# Substitutions in a minibinder against a Bacillaceae cytosolic protein

Target, a cytosolic protein from Bacillaceae: MGIKDFFSNRSETSERHPNDALKTHYFKATKEQAFTEAKAVLQKHYQGEVVTNSPERGEFVYQVKSPKKALIVVTVVSVRAYKTAVDFSVSTETPLPVDFGYSKKIIGTVYSDIQNKLTLIGTGISEQF

Starting binder: QSAWEKYSEQLMQIMESLDKKLPLPLSVKIFVPLARKKVAASGLSDDEKMKIFTELYAEKFARGMDKLARALQ

Computed backbone of the complex, before any changes:
């Protein structure tokens, strides 16, 4: 896809992502638990601030200031009781046309830490229902 | 104003109109304008710019609307 080659400083999770690490992760948690944990993990790993916070919509924006500037949109959606999807859209604010995998690393780091606290139940679309 | 600028402005106006009626997901509202800026700054022809931006715009809208629809169930 030509978009992927053009936007190499951006990474986004999705249900059918060809890279398993960037598939949407589903956790055995409430929307509120997953939202709180995602925010806590970002604040732990990256100096920055929450610049938009909409817990009712399951969305927040985190602006990373260090080690490298980035905008992160986090989306949390409860699919059913204790089945909650967490998605990320990350764009690196860099003068360079590439980010050397930084946006992907952010997503991997945050998902890995969330898994330390919340049970991962699957990635990508489940065909159960 | 170039063909690219006119076209991308029309898509932005459509997005803004929809946001007034139905609040769009933050991923759409934040990353579509950033994509426009990056495409505008490229050395690509107007036709290439319009093609790339159209593909991104359509993809972000489809994914954003799907996420919104799931949240409203």

All structures and outcomes below were computed, so they are plausible predictions that no measurement has verified.

## Lys60Gln and Arg70Gln

In helix 3, binder Lys60 formed a salt bridge with target Glu12 near the like-charged Arg10, and binder Arg70 bridged to target Glu15. The variant scored level with the starting design, which remained the running best. Both glutamines hydrogen-bonded to those same residues, apparently compensating for the lost charge pairs.

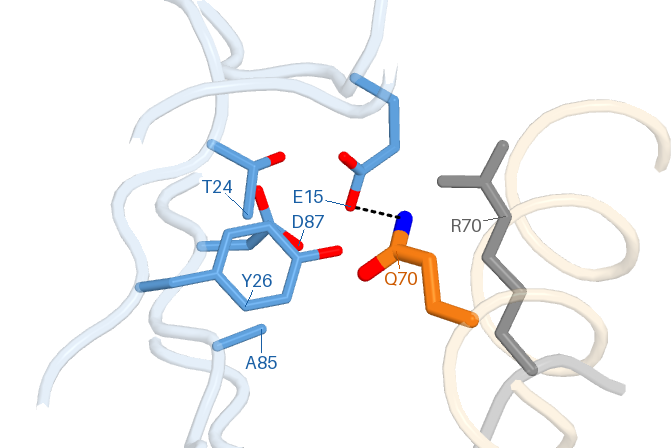
Arg70Gln near target Glu15 and Asp87, with the old side chain gray, the new one orange and target residues blue. Throughout, dashed lines are the polar contacts of just the one model drawn; some don't hold up in repeat predictions, and the text doesn't count them.

## Lys38Val and Lys67Asn

Binder Lys38, in helix 2, lay against target Phe6 and Phe7 and hydrogen-bonded to Asn9 and the Phe6 backbone; binder Lys67 touched target Asp87. The variant scored far below the running best. No reliable complex was modelled, leaving the cause unresolved.

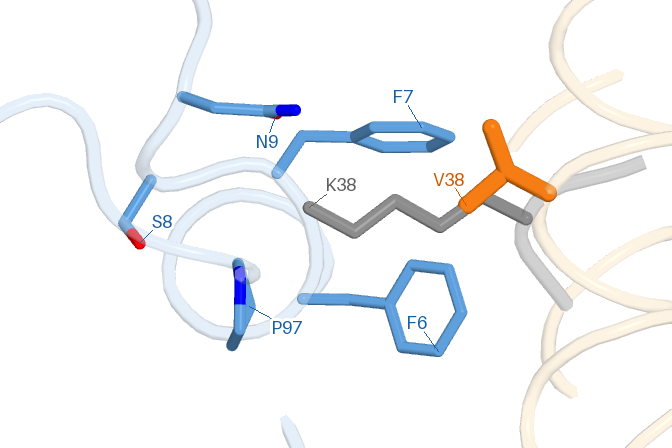
Lys38Val near target Phe6, Phe7 and Asn9.

## Leu26Arg and Leu44Phe

Binder Leu26, in helix 2, rested on target Thr52 and Glu59, while the binder's loop residue Leu44 met target Phe6. The pair produced a large predicted loss. Its placement was uncertain, though either larger side chain may have crowded its site.

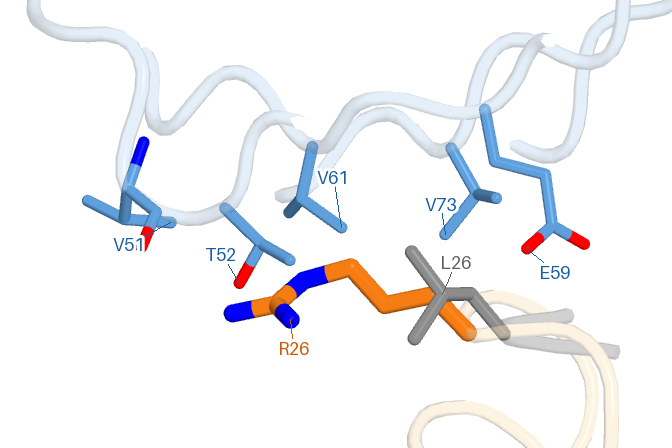
Leu26Arg near target Thr52, Glu59 and Val61.

## Lys38Ser and Ser42Pro

Binder Lys38 and the binder's loop residue Ser42 both contacted target Phe6. These substitutions were computed to be neutral and were not retained. Ser38 touched target Phe7 and hydrogen-bonded to Arg10, while Pro42 stayed against Phe6, suggesting that lysine was dispensable at position 38.

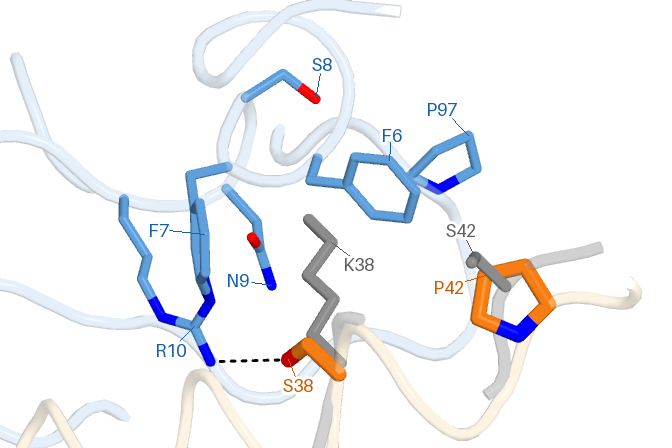
Lys38Ser and Ser42Pro near target Phe6, Phe7 and Arg10.

## Ile52Phe and Leu56Ala

In helix 3, binder Ile52 touched target Phe6, and binder Leu56 touched target Ile3 and Phe7. The variant scored above the running best and replaced it. Phe52 spread across target Gly2, Ile3 and Phe6, while Ala56 kept Phe7. The ring probably covered this hydrophobic patch more fully, with alanine perhaps making room, but neither substitution was tested alone.

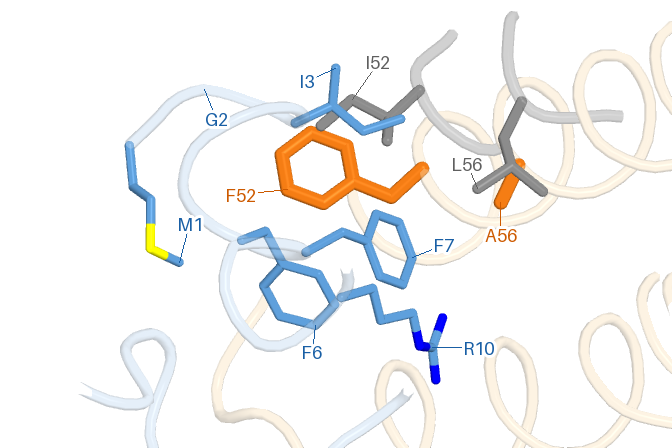
Ile52Phe and Leu56Ala near target Gly2, Ile3, Phe6 and Phe7.

## Val39Ala and Glu55Gln

Binder Val39, in helix 2, sat against target Phe6, and binder Glu55, in helix 3, against target Ile3. The result was a large predicted loss. Ala39 only grazed target Phe7, Gln55 only grazed target Lys4, and binder Lys38 lost its bond to the Phe6 backbone. Packing around the target's N-terminal residues had probably loosened.

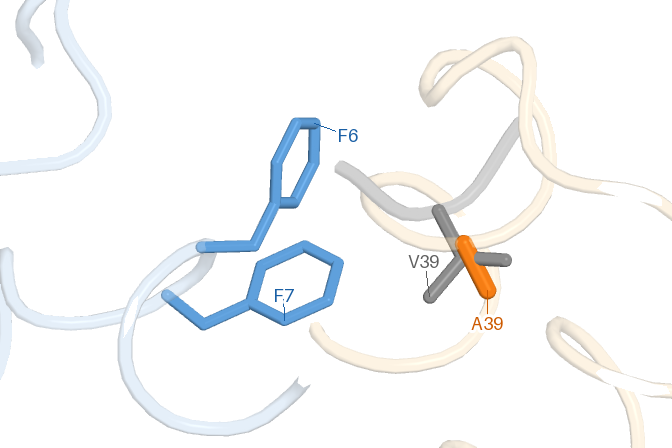
Val39Ala near target Phe6 and Phe7.

## Lys38Glu and Arg63Lys

Binder Lys38 contacted target Phe6, Phe7 and Asn9, and binder Arg63, in helix 3, formed a salt bridge with target Glu12. The score was essentially unchanged, and the running best stood. Lys63 preserved that bridge, while Glu38 paired with target Arg10, possibly offsetting its lost contacts.

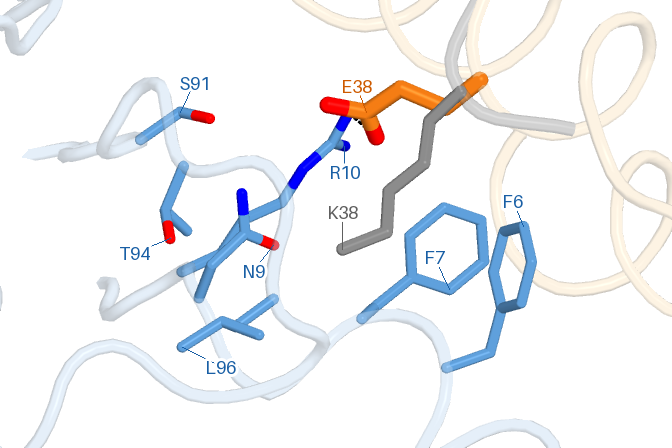
Lys38Glu near target Phe6, Asn9 and Arg10.

## Lys60Gln and Leu72Gln

Binder Lys60 was paired with target Glu12, whereas binder Leu72, near the C-terminus, had no persistent target contact. The variant gave a predicted gain and became the running best. Gln60 hydrogen-bonded to Glu12, and Gln72 stayed off the interface. Removing a positive charge near target Arg10 may have helped, but Lys60Gln had brought no gain alongside Arg70Gln, so the credit remained uncertain.

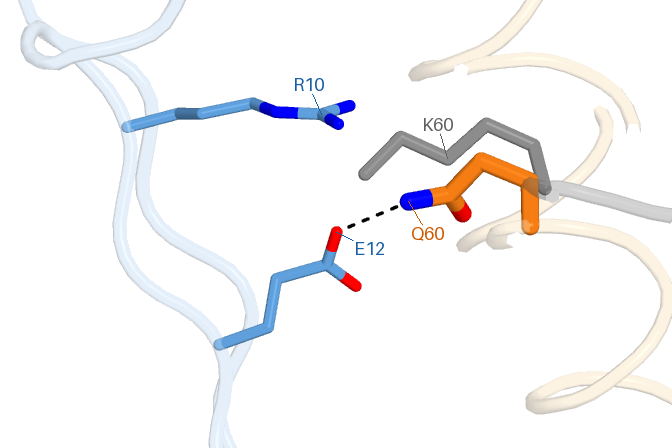
Lys60Gln near target Arg10 and Glu12.

## Pro23Gly and Pro33Ala

The binder's loop residue Pro23 lay against target Arg57, while binder Pro33, in helix 2, made no lasting target contact. The pair was computed to be favorable and was carried forward. Gly23 formed a backbone hydrogen bond to Arg57, and Ala33 remained uninvolved. A more flexible loop or a more regular helix could have contributed; the contacts, some of which disappeared elsewhere, did not explain the gain.

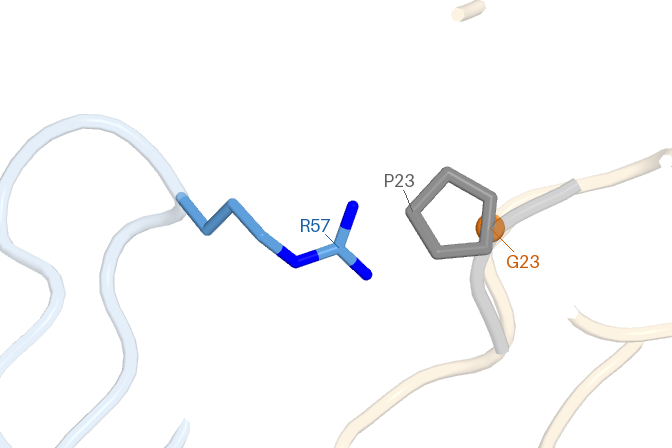
Pro23Gly near target Arg57.

## Val39Ile and Glu55Ser

Binder Val39 now touched both target Phe6 and Phe7, and binder Glu55 touched target Ile3. The variant scored on a par with the running best and was set aside. Ile39 retained both rings, while Ser55 scarcely reached Ile3. Position 39 apparently accepted a slightly larger branched side chain, and glutamate seemed inessential at 55.

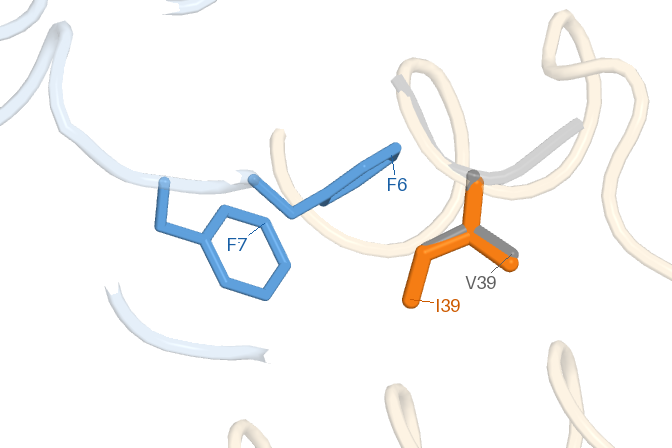
Val39Ile near target Phe6 and Phe7.

## Leu24Asp and Leu34Gln

The binder's loop residue Leu24 hydrogen-bonded through its backbone to target Arg57, and binder Leu34, in helix 2, brushed target Leu71 and Ser91. The substitutions were computed to be strongly unfavorable. Gln34 bonded to Ser91, but Asp24 lost the backbone bond, and binder Leu26 and Ile30 lost target Val61 and Val73, respectively. Replacing both leucines with polar residues may have unsettled this segment.

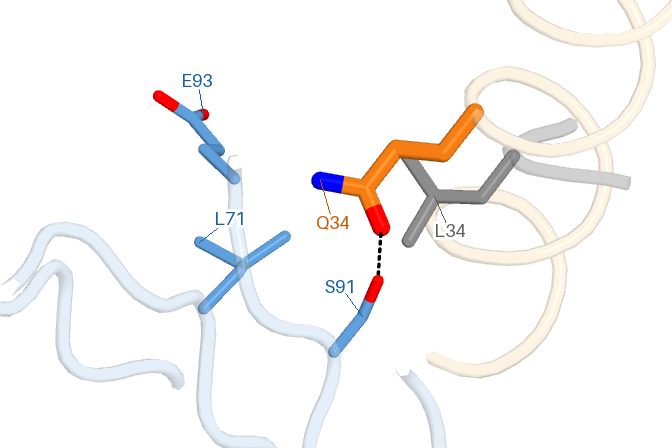
Leu34Gln near target Leu71, Ser91 and Glu93.

## Ala35Ile and Lys38Glu

In helix 2, binder Ala35 touched target Phe7, and binder Lys38 contacted target Phe6 and Asn9. This variant scored below the running best. Ile35 met target Arg10 instead, Glu38 bridged to Arg10, and binder Val39 lost target Phe6. Because Lys38Glu had been tolerated earlier, bulk at position 35 was the likelier cause.

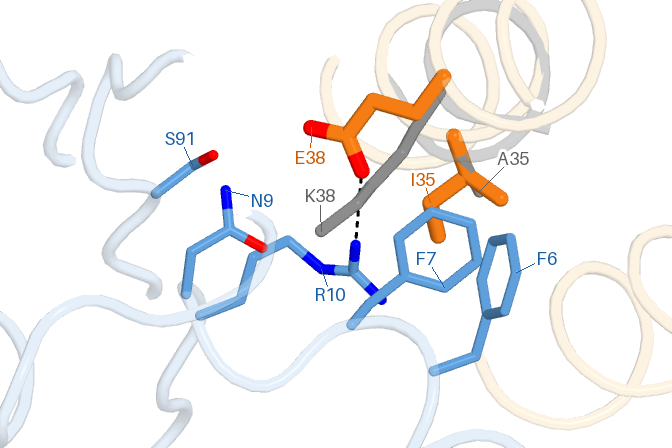
Ala35Ile and Lys38Glu near target Phe6, Phe7 and Arg10.

## Gly23Trp and Phe52Asp

Binder Gly23 made a backbone bond to target Arg57, and binder Phe52 covered target Gly2, Ile3 and Phe6. A large predicted loss followed. The complex could not be modelled dependably. Aspartate probably suited the hydrophobic patch poorly, although tryptophan in the loop may also have interfered.

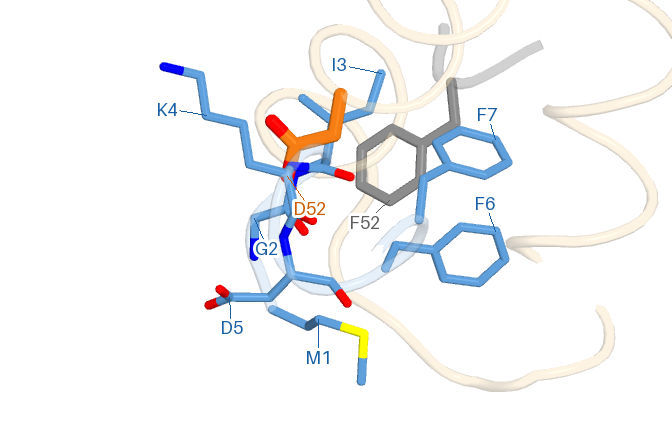
Phe52Asp near target Gly2, Ile3 and Phe6.

## Phe31Gln and Lys38Glu

Binder Phe31, in helix 2, lay across target Arg10, Glu12, Val73 and Ser89 through Ser91, while binder Lys38 contacted target Phe6 and Asn9. No appreciable change was predicted, and the running best was kept. Gln31 hydrogen-bonded to Arg10, Ser89 and Ser91, and Glu38 added a bridge to Arg10. Polar bonds apparently could stand in for aromatic packing on this partly polar surface.

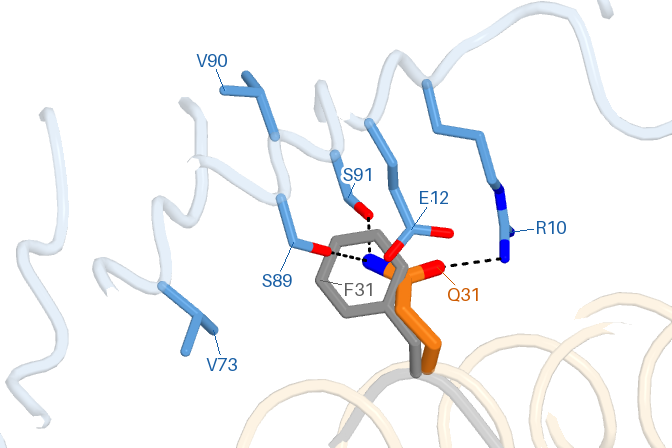
Phe31Gln near target Arg10, Ser89 and Ser91.

## Gly23Arg and Phe31Arg

Binder Gly23 bonded to target Arg57, and binder Phe31 occupied the strand surface beside target Arg10. The variant scored far below the running best. Although Arg31 bridged to target Glu12, it sat close to Arg10, and Arg23 sat close to Arg57. Charge repulsion at either site could have been responsible.

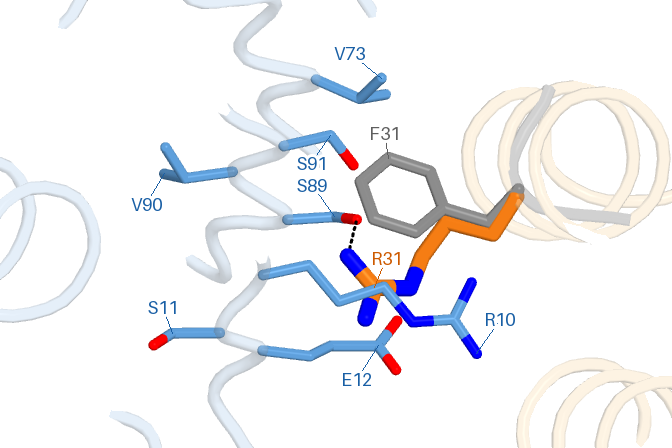
Phe31Arg near target Arg10, Glu12 and Ser89.

## Val39Tyr and Glu55Arg

Binder Val39 rested on target Phe6 and Phe7, and binder Glu55 on target Ile3. The pair was computed to be highly unfavorable. No trustworthy binding geometry emerged. Tyrosine may have been too large for a site that accepted valine and isoleucine, but arginine's part could not be separated.

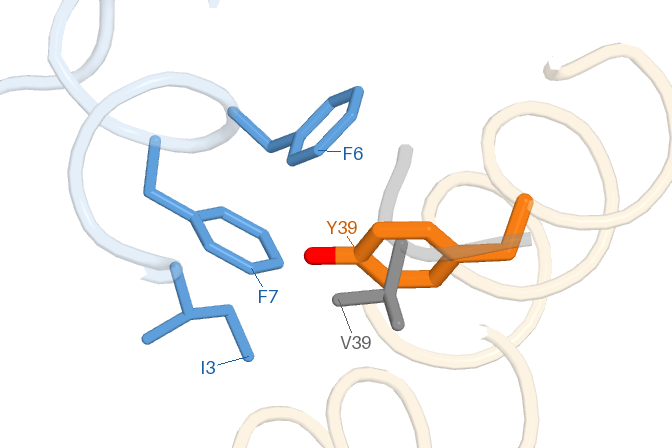
Val39Tyr near target Ile3, Phe6 and Phe7.

## Leu26Ala and Leu34Met

Binder Leu26 contacted target Thr52, Glu59 and Val61, while binder Leu34 lightly touched target Leu71 and Ser91. The predicted loss was large. Met34 settled against Ser91, but Ala26 retained only Glu59, including its backbone bond. Lost side-chain packing at position 26 was a plausible cause, though Leu34 had also been replaced in an earlier losing variant.

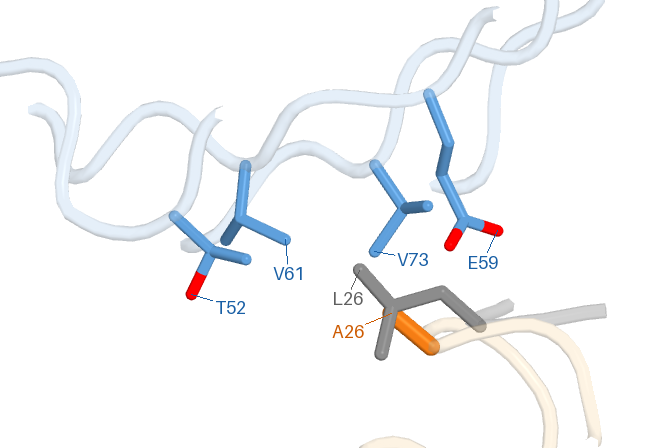
Leu26Ala near target Thr52, Glu59 and Val61.

## What the predictions favor

The best design combined Pro23Gly, Pro33Ala, Ile52Phe, Leu56Ala, Lys60Gln and Leu72Gln. It scored far above the start, with a confidently modelled interface.

Final binder: QSAWEKYSEQLMQIMESLDKKLGLPLSVKIFVALARKKVAASGLSDDEKMKFFTEAYAEQFARGMDKLARAQQ

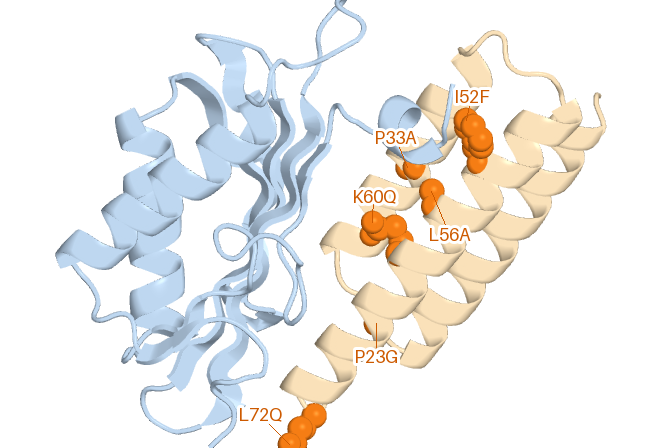
The final complex, with the target pale blue, the binder pale orange and side chains differing from the start as orange spheres.

The predictions favor hydrophobic coverage of target Ile3, Phe6 and Phe7, using phenylalanine at binder position 52, alanine at 35 and 56, and valine or isoleucine at 39. On the target's strands, they favor binder Leu26 against Thr52, Glu59 and Val61, and phenylalanine or glutamine at binder position 31, facing Arg10 and Ser89. The backbones of binder Gly23 and Leu24 engage target Arg57.

Polar contacts complete the modelled interface: glutamine at binder position 60 and arginine or lysine at 63 meet target Glu12, while binder Arg70 pairs with target Glu15 and Asp87. Binder position 38 accepts lysine, serine or glutamate.

Because substitutions came in pairs, the cautions are inferences. The predictions disfavor new positive charges at binder positions 23 and 31, aspartate at 52, bulk at 35, a much smaller or larger residue at 39, and replacing the leucines at 24, 26 and 34.